Designing a nanobody against a Chloroflexota nucleotidyltransferase domain-containing protein

Target, a nucleotidyltransferase domain-containing protein from a Chloroflexota bacterium: MPMMFRFAEQRRKLLEEEFLRIAGEMRTLGAIRFWAAGDLAADRVGPDSDLDLVVVHETDAPFRHRSDFFTSHLRPTVGVRFTVYTPRELEEFEETDLFLRHSLRLSTPVEV

Starting nanobody (VHH): QVQLVESGGGLVQAGGSLRLSCAASGRTSGINAMGWFRQAPGKEREFVAAIDLSDGSTYYADSVKGRFTISRDNAKNTVYLQMNSLKPEDTAVYYCAALDSLFDILTRPEKGYWGQGTQVTVSS

Co-folded model of the target and the binder:
């Protein structure tokens, strides 16, 4: 549908702009590396797509609570999912975790 | 096919300035962002700065913020990198790249067009 294509392109641009804004803040928040995953990284952005980000960050917080730090400080203007690993977890899991491996095949990490 | 030609590199003392240029030619219709990367001996290539060619928005690596400024001249299909307050650690070959978007420059730079590079050497 022509309307659907226009909304998807609009959404892609919105997600890319938010990625760039977040990238500019990541050093201040203590991120070590981050990259896009999900629909944006796979070139499959639809009208309802959110921004998926993988972040490497040193933290003692439990995995399920790590995203709150980034969400509260960044106040995203689109739906954003943060998946946060410690450096040790990334080193341990990057060769065996299918999500990590797939995301790294689609996107080059931004070093902070 | 797009060709990128860098110029403006050279030898400069610490604290000095240089201005790099990158002229784009050929079929540029799919190019909406241009930027600069650099590679020092024995190090991986790293992002320096980029500019969106349609709206002029810019993105800088933290290591160069406040010292380097990227700009463009639409009439000449050229982007510039003004490098001030240069330090010995800025010594590298500087490469121009052109891609679809700023997002692509940061996340999939290998998909772009690349220049041959220009050497910048900053002496102490």
């Amino acid at each position: 549908m022509p309307m659907m294509f226009r909304f998807a392109e609009q959404r892609r641009k919105l997600l890319e702009e938010e990625f760039l804004r977040i990238a500019g803040e990541m050093r201040t928040l203590g991120a070590i590396r981050f990259w896009a995953a999900g629909d944006l990284a796979a070139d499959r952005v639809g009208p309802d797509s959110d921004l998926d980000l993988v972040v490497v960050h040193e933290t003692d917080a439990p995995f399920r609570h790590r995203s709150d730090f980034f969400t509260s400080h960044l106040r995203p203007t689109v739906g954003v999912r943060f998946t946060v690993y410690t450096p040790r977890e990334l080193e341990e899991f990057e060769e065996t975790d299918l999500f990590l491996r797939h995301s790294l095949r689609l996107s080059t990490p931004v070093e902070v | 096919q797009v060709q990128l030609v860098e110029s403006g590199g050279g030898l400069v003392q610490a604290g000095g300035s240089l201005r790099l240029s990158c002229a784009a030619s050929g079929r540029t219709s799919g190019i909406n962002a241009m930027g600069w990367f650099r590679q020092a001996p024995g190090k991986e290539r790293e992002f320096v700065a980029a500019i969106d060619l349609s709206d002029g928005s810019t993105y800088y690596a933290d290591s160069v913020k406040g010292r380097f400024t990227i700009s463009r001249d639409n009439a000449k299909n050229t982007v510039y990198l003004q490098m001030n307050s240069l330090k010995p650690e800025d010594t590298a070959v500087y490469y121009c790249a052109a891609l679809d978007s700023l997002f692509d420059i940061l996340t999939r730079p290998e998909k772009g067009y690349w220049g041959q590079g220009t050497q910048v050497t900053v002496s102490s």

The site on the target combined a helical stretch bearing Glu16, Phe19, Leu20, Ala23 and Arg27 with Ala36 on a strand, Leu40 and Ala41 on another helix, and the loop residues Asp43, Ser107, Thr108 and Val110. Residues are numbered sequentially along each chain, so nanobody positions follow no antibody numbering scheme.

The starting binder engaged this surface mostly through CDR3. Its Phe103 lay against target Glu16, Phe19, Ala36 and Leu40, and its Leu102 and Leu106 against target Leu20. Binder Thr107 touched target Phe19 and paired backbone to backbone with target Thr108, while binder Asp104 and Arg108 formed salt bridges with target Arg12 and Asp43, respectively. Outside CDR3, binder Tyr59 in CDR2 met target Ala23, and framework Asp62 formed a salt bridge with target Arg27.

All structures, and whether each change helped or hurt binding, came from computation and were not checked by experiment. Each variant was made from and compared with the incumbent, the best design up to that point. Mutations always refer to the binder.

1. Arg108Asp, in CDR3, was predicted to impair binding. The arginine had hydrogen-bonded to the backbone of target Ala41 and paired with target Asp43, although it also lay near the positive charge of target Arg12. The variant could not be placed confidently on the target. Aspartate is short and cannot ordinarily donate a hydrogen bond, so it probably forfeited the Ala41 link while bringing a negative charge toward Asp43.

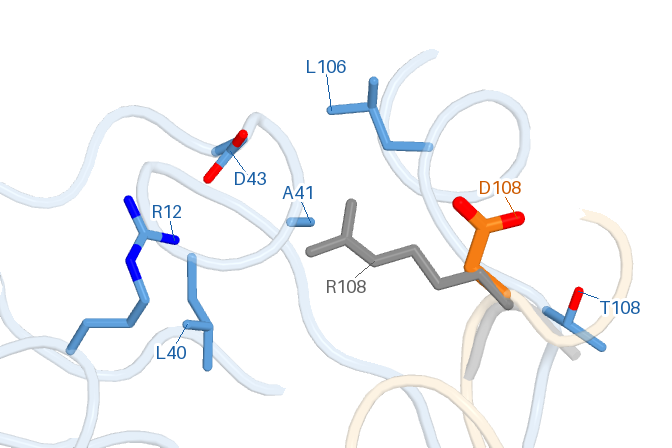
Arg108Asp near target Arg12, Ala41 and Asp43, with the old side chain in gray, the new one in orange and target residues in blue. The close-ups each come from a single predicted structure, whose polar contacts are dashed; the text goes by what most predictions agree on, which may be fewer bonds.

2. Phe103Ser, Arg108Val and Glu110Asn together were strongly disfavored by the calculation. No reliable complex emerged. Serine could hardly fill the space that the phenyl ring had occupied among target Glu16, Phe19, Ala36 and Leu40, and valine had no polar group to offer target Ala41 or Asp43. Binder Glu110 had only grazed target Thr108. The first two mutations were the likelier culprits, but their effects could not be separated.

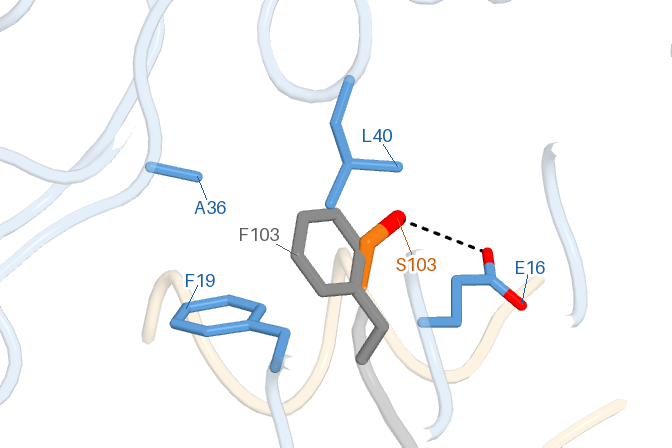
Phe103Ser among target Glu16, Phe19, Ala36 and Leu40.

3. Arg108Tyr was expected to reduce affinity. Tyrosine kept a hydrogen bond to the backbone of target Ala41 and removed the like-charge encounter with target Arg12, but it lost the salt bridge to target Asp43. Next door, binder Thr107 traded its packing against target Phe19 for target Ser107. The Ala41 bond alone therefore seemed insufficient, and a flexible, positive side chain may have suited this spot better than a neutral ring.

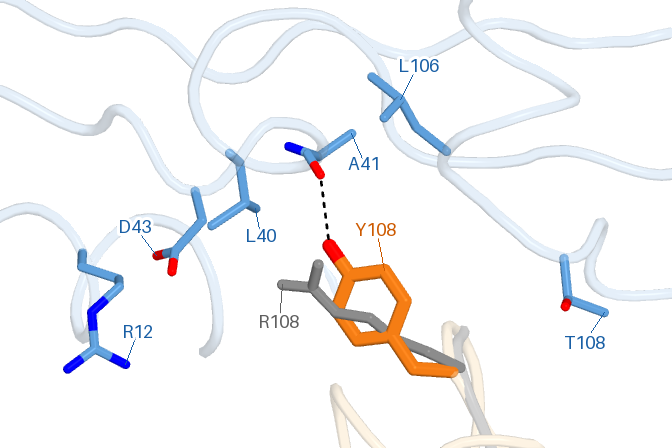
Arg108Tyr near target Arg12, Ala41 and Asp43.

4. Leu99Gly, Phe103Tyr and Arg108Lys together were predicted to improve binding, and this variant became the incumbent. Position 99 had no lasting contact with the target before or after. Tyr103 kept the aromatic packing against target Glu16, Phe19, Ala36 and Leu40. Lys108 retained the bond to the backbone of target Ala41 and avoided the close approach to target Arg12, though it made no salt bridge with Asp43, which suggested that this bridge was dispensable. Elsewhere, binder Pro109 gained packing against target Thr108, and binder Tyr59 shifted from target Ala23 to Leu20. No single mutation could be given the credit.

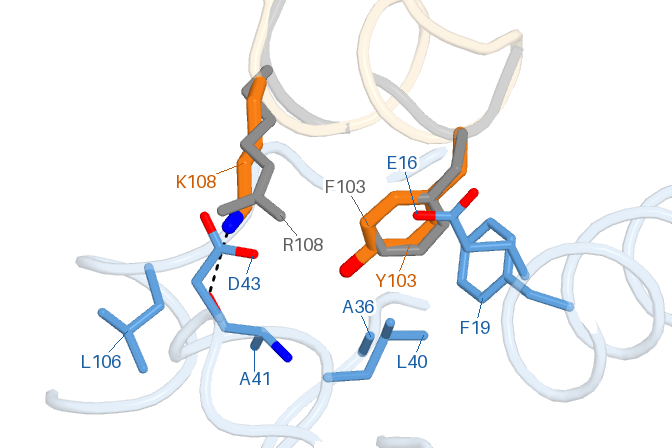
Phe103Tyr and Arg108Lys with target Glu16, Phe19, Ala36, Leu40, Ala41 and Asp43.

5. Leu106Val was predicted to leave binding essentially unchanged, so the incumbent stayed. In the incumbent, binder Leu106 only brushed target Leu20, Thr108 and Val110, and valine did the same. Small changes elsewhere may have offset one another: binder Tyr59 regained target Ala23 and binder Thr107 added a hydrogen bond to target Thr108, while binder Tyr103 lost target Ala36 and binder Pro109 lost target Thr108. A smaller branched hydrophobic residue appeared adequate here.

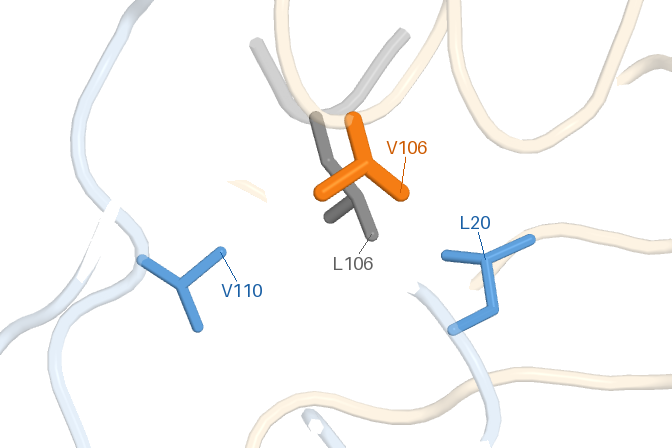
Leu106Val beside target Leu20 and Val110.

6. Leu106Gly was expected to reduce affinity sharply. The model no longer settled on a dependable arrangement of the two proteins, a larger effect than the light contacts of the leucine would explain. Since valine had been tolerated, the position may have needed some nonpolar bulk near target Leu20 and Val110. Glycine could also have made CDR3 too flexible to hold its shape.

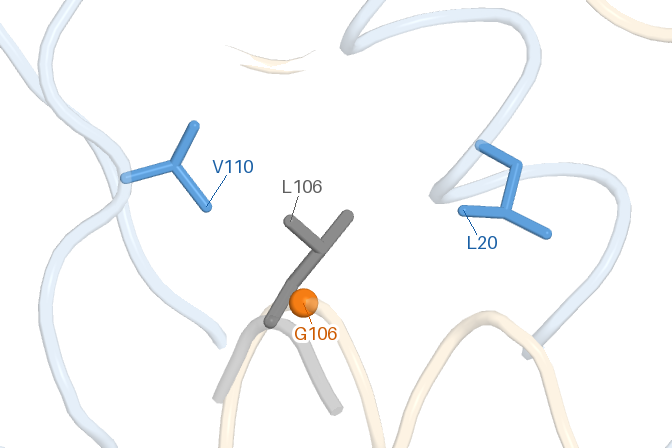
Leu106Gly beside target Leu20 and Val110.

7. The calculation favored Asp104Ser combined with Ile105Leu, and both were carried forward. Binder Asp104, paired with target Arg12 at the outset, lay near the like charge of target Glu16 in the incumbent. Serine removed that charge and made no persistent contact of its own, and position 105 had no steady partner as either isoleucine or leucine. Relief of repulsion was a plausible reason for the gain, although the two mutations were not tested apart.

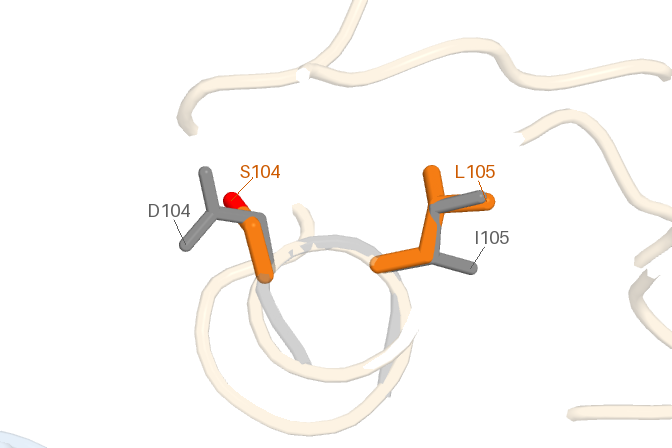
Asp104Ser and Ile105Leu, with no target residue close enough to be drawn.

8. Tyr59Trp, Ser101Ile and Tyr103Ile together were predicted to weaken binding greatly. In the incumbent, binder Tyr59 again rested on target Ala23, binder Ser101 hydrogen-bonded to target Glu16, and binder Tyr103 sat against target Phe19 and its neighbors. The variant had no trustworthy binding geometry. It had enlarged one ring, removed a hydroxyl and replaced another ring with a branched chain, and any of these could have contributed.

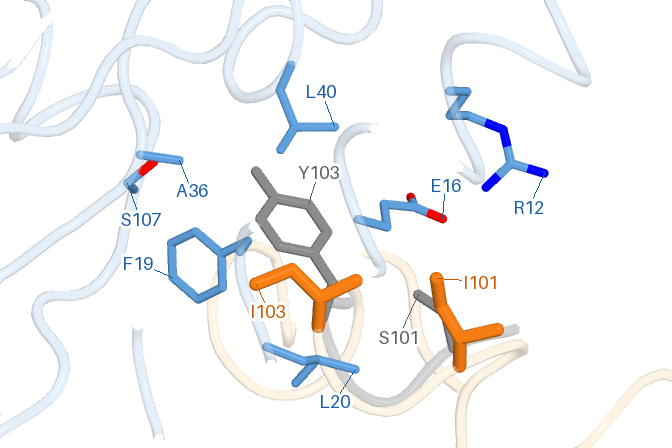
Tyr103Ile and Ser101Ile with target Glu16, Phe19, Leu20, Ala36 and Leu40.

9. Asp55Ser, in CDR2, was expected to enhance affinity and joined the incumbent. Neither aspartate nor serine touched the target consistently, so the contacts did not explain the gain. Removing a negative charge might have altered longer-range electrostatics or the conformation of the loop, but that remained conjecture.

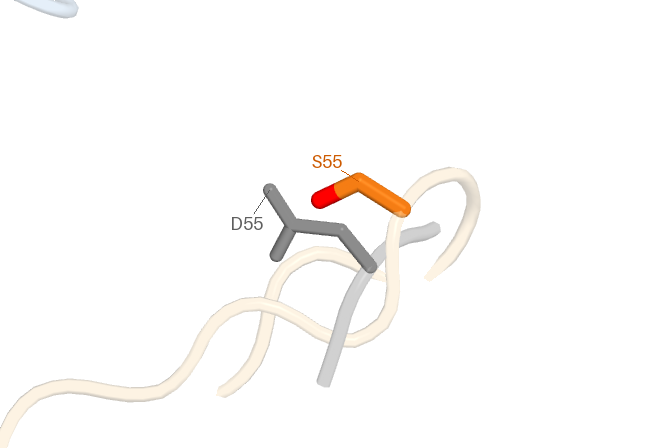
Asp55Ser, with no target residue near enough to be shown.

10. Leu102Lys, Leu106Ile and Pro109Thr in combination were predicted to impair binding severely. The position of the binder became uncertain. Lysine put a charge where binder Leu102 had covered the hydrophobic target Leu20, and threonine replaced the rigid proline that had leaned on target Thr108. Isoleucine at binder position 106 looked the mildest change, given the tolerance for valine, but the blame could not be divided.

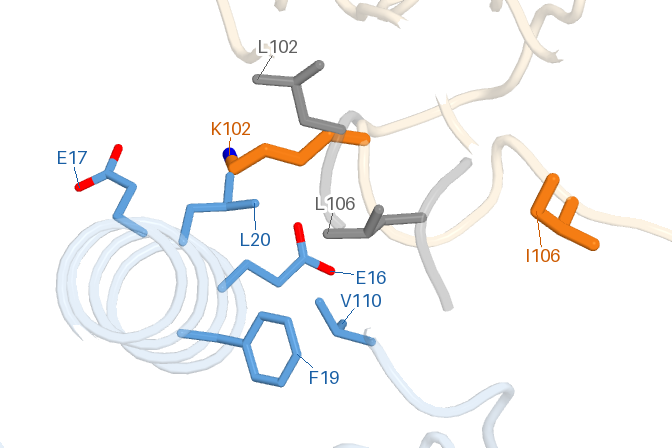
Leu106Ile and Leu102Lys, overlaid on the earlier design's pose, with target Glu16, Phe19, Leu20 and Val110.

11. Tyr103Leu, Thr107Asp and Lys108His were, as a set, heavily disfavored by the calculation. No convincing complex was obtained. The mutations removed the ring at binder position 103, placed a carboxylate where threonine had touched the nonpolar target Phe19, and exchanged the lysine that reached target Ala41 for a shorter, mostly neutral residue. Aspartate could in principle have kept the backbone pairing with target Thr108, but only if the loop stayed in place.

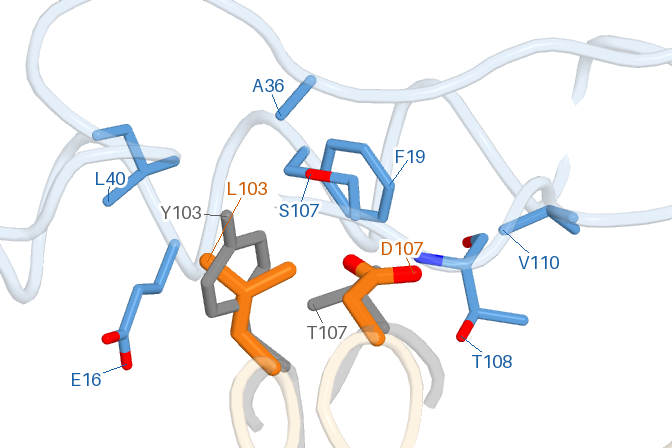
Tyr103Leu and Thr107Asp, superimposed on the earlier design's pose, with target Phe19, Ala36, Leu40 and Thr108.

12. Tyr59Ile, Ser101Lys and Pro109Tyr together were expected to reduce affinity substantially. The incumbent had used these positions to contact target Ala23, Glu16 and Thr108, respectively, and the variant could not be docked with confidence. Lysine might have been thought a good partner for Glu16, but any such attraction did not rescue this combination.

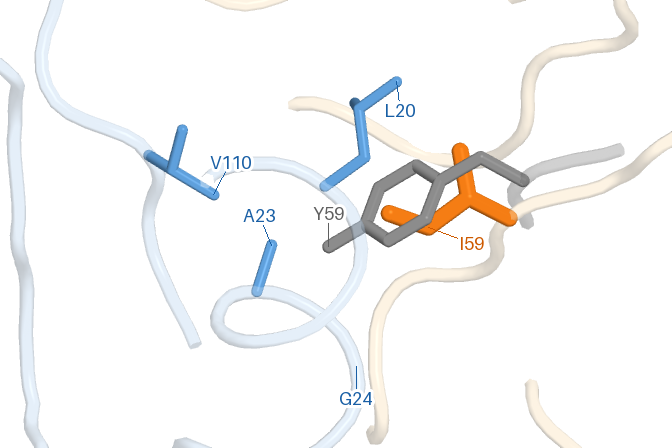
Tyr59Ile near target Leu20, Ala23, Gly24 and Val110.

13. Tyr103Leu alone was predicted to weaken binding drastically. The packing against target Glu16, Phe19, Ala36 and Leu40 gave way to an unresolved binding mode. This mutation was thus sufficient for a loss like that of variant 11, whose other two mutations remained unjudged. Phenylalanine and tyrosine had both occupied this pocket, whereas every variant with serine, isoleucine or leucine there fared badly. The pocket seemed to need a broad aromatic ring, with hydrophobicity alone falling short.

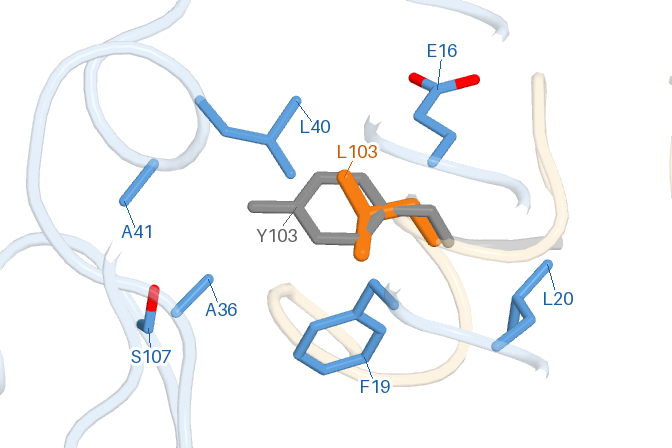
Tyr103Leu among target Glu16, Phe19, Ala36 and Leu40.

14. Tyr59Lys was strongly disfavored by the calculation. Tyrosine had lain against target Ala23, whereas lysine made only glancing contact with target Leu20. A slender, charged chain was probably a poor cover for this nonpolar face of the helix. Tryptophan and isoleucine had appeared here only alongside other mutations, so it remained unclear whether another hydrophobic residue could serve.

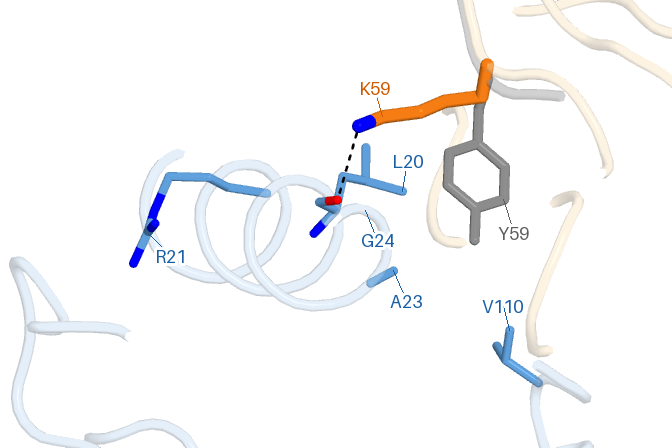
Tyr59Lys near target Leu20, Arg21, Ala23 and Gly24.

15. Ser101Ile alone was predicted to cause a large impairment of binding. Serine had hydrogen-bonded to target Glu16, and with isoleucine the complex could no longer be modelled confidently. A bulky nonpolar group beside a carboxylate supplies no hydrogen bond and can shield it from water, which may explain the loss. This mutation could have sufficed for the poor showing of variant 8.

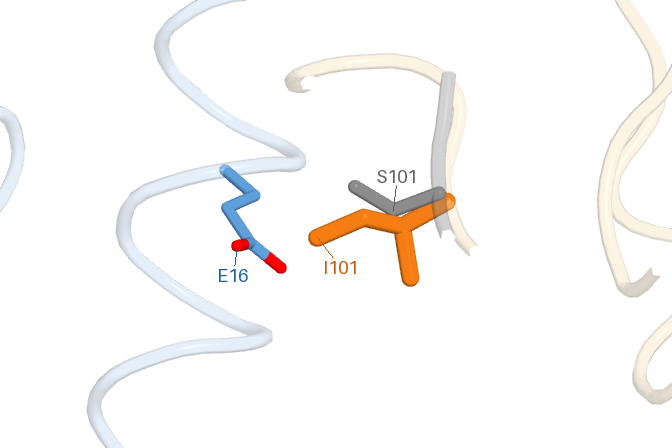
Ser101Ile beside target Glu16.

16. Ser101Gly with Pro109Glu was expected to reduce affinity markedly. Glycine lost the hydrogen bond to target Glu16, and glutamate only skimmed target Thr108, against which proline had packed. A new salt bridge between binder Lys111 and target Asp43 did not compensate. The result fitted a need for the serine hydroxyl, although both mutations could also have loosened CDR3.

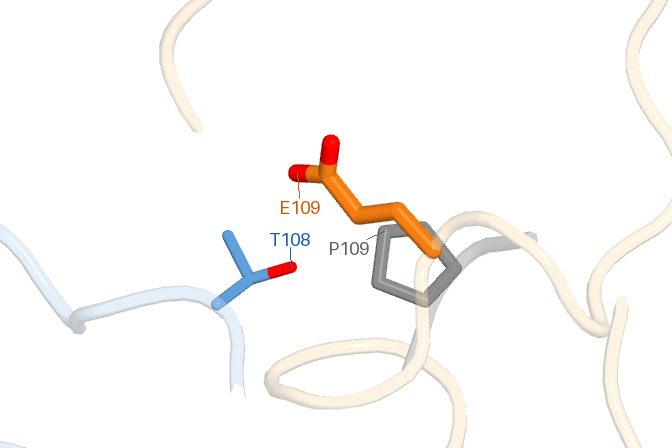
Pro109Glu beside target Thr108.

17. Leu102His was predicted to weaken binding. Histidine still lay against target Leu20, but its polar ring was presumably a poorer partner than leucine. Binder Tyr59 also moved from target Ala23 to Leu20, and like charges came together, with binder Asp100 near target Glu16 and binder Glu44 near target Glu111. The incumbent was retained.

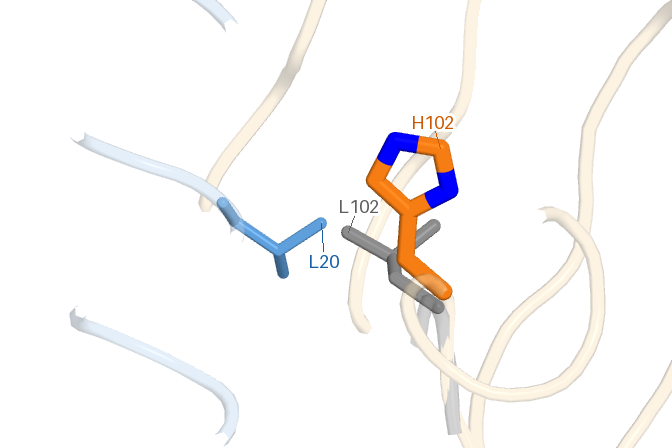
Leu102His beside target Leu20.

The best design overall was variant 9, which carried Asp55Ser, Leu99Gly, Phe103Tyr, Asp104Ser, Ile105Leu and Arg108Lys. It was predicted to bind far better than the starting nanobody, and its interface was modelled with confidence.

Final nanobody: QVQLVESGGGLVQAGGSLRLSCAASGRTSGINAMGWFRQAPGKEREFVAAIDLSSGSTYYADSVKGRFTISRDNAKNTVYLQMNSLKPEDTAVYYCAAGDSLYSLLTKPEKGYWGQGTQVTVSS

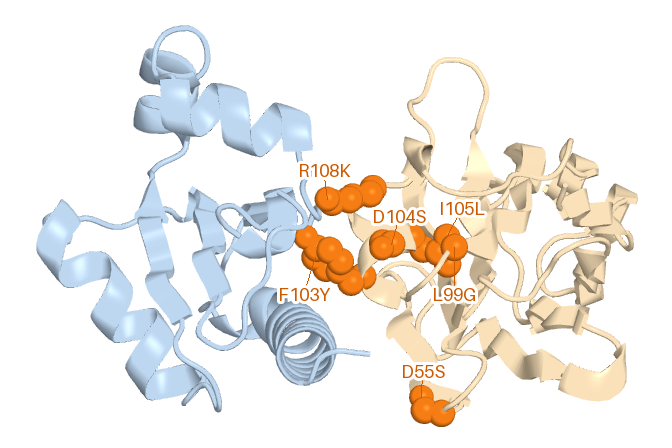
The final complex, with the target in pale blue, the binder in pale orange and the side chains that differ from the start as orange spheres.

For this target, the predictions favored an interface centered on CDR3, with an aromatic ring at binder position 103 set among target Glu16, Phe19, Ala36 and Leu40. Around it they favored a small hydrogen-bonding serine at 101 for target Glu16, leucine at 102 against target Leu20, a branched hydrophobic residue at 106, and a long positive side chain at 108 reaching the backbone of target Ala41. Binder Tyr59 covered target Ala23. Binder Thr107 and Pro109, which held target Thr108, and binder Asp62, which paired with target Arg27, also belonged to the final interface, although none was varied alone.

The predictions argued against losing the ring at binder position 103, nonpolar bulk at 101, glycine at 106, aspartate or tyrosine at 108, and polar or charged replacements on the Leu20 and Ala23 face of the target helix. They favored keeping the direct contacts intact and negative charge away from target Glu16, with serine in place of aspartate at binder position 55 and, less certainly, at 104.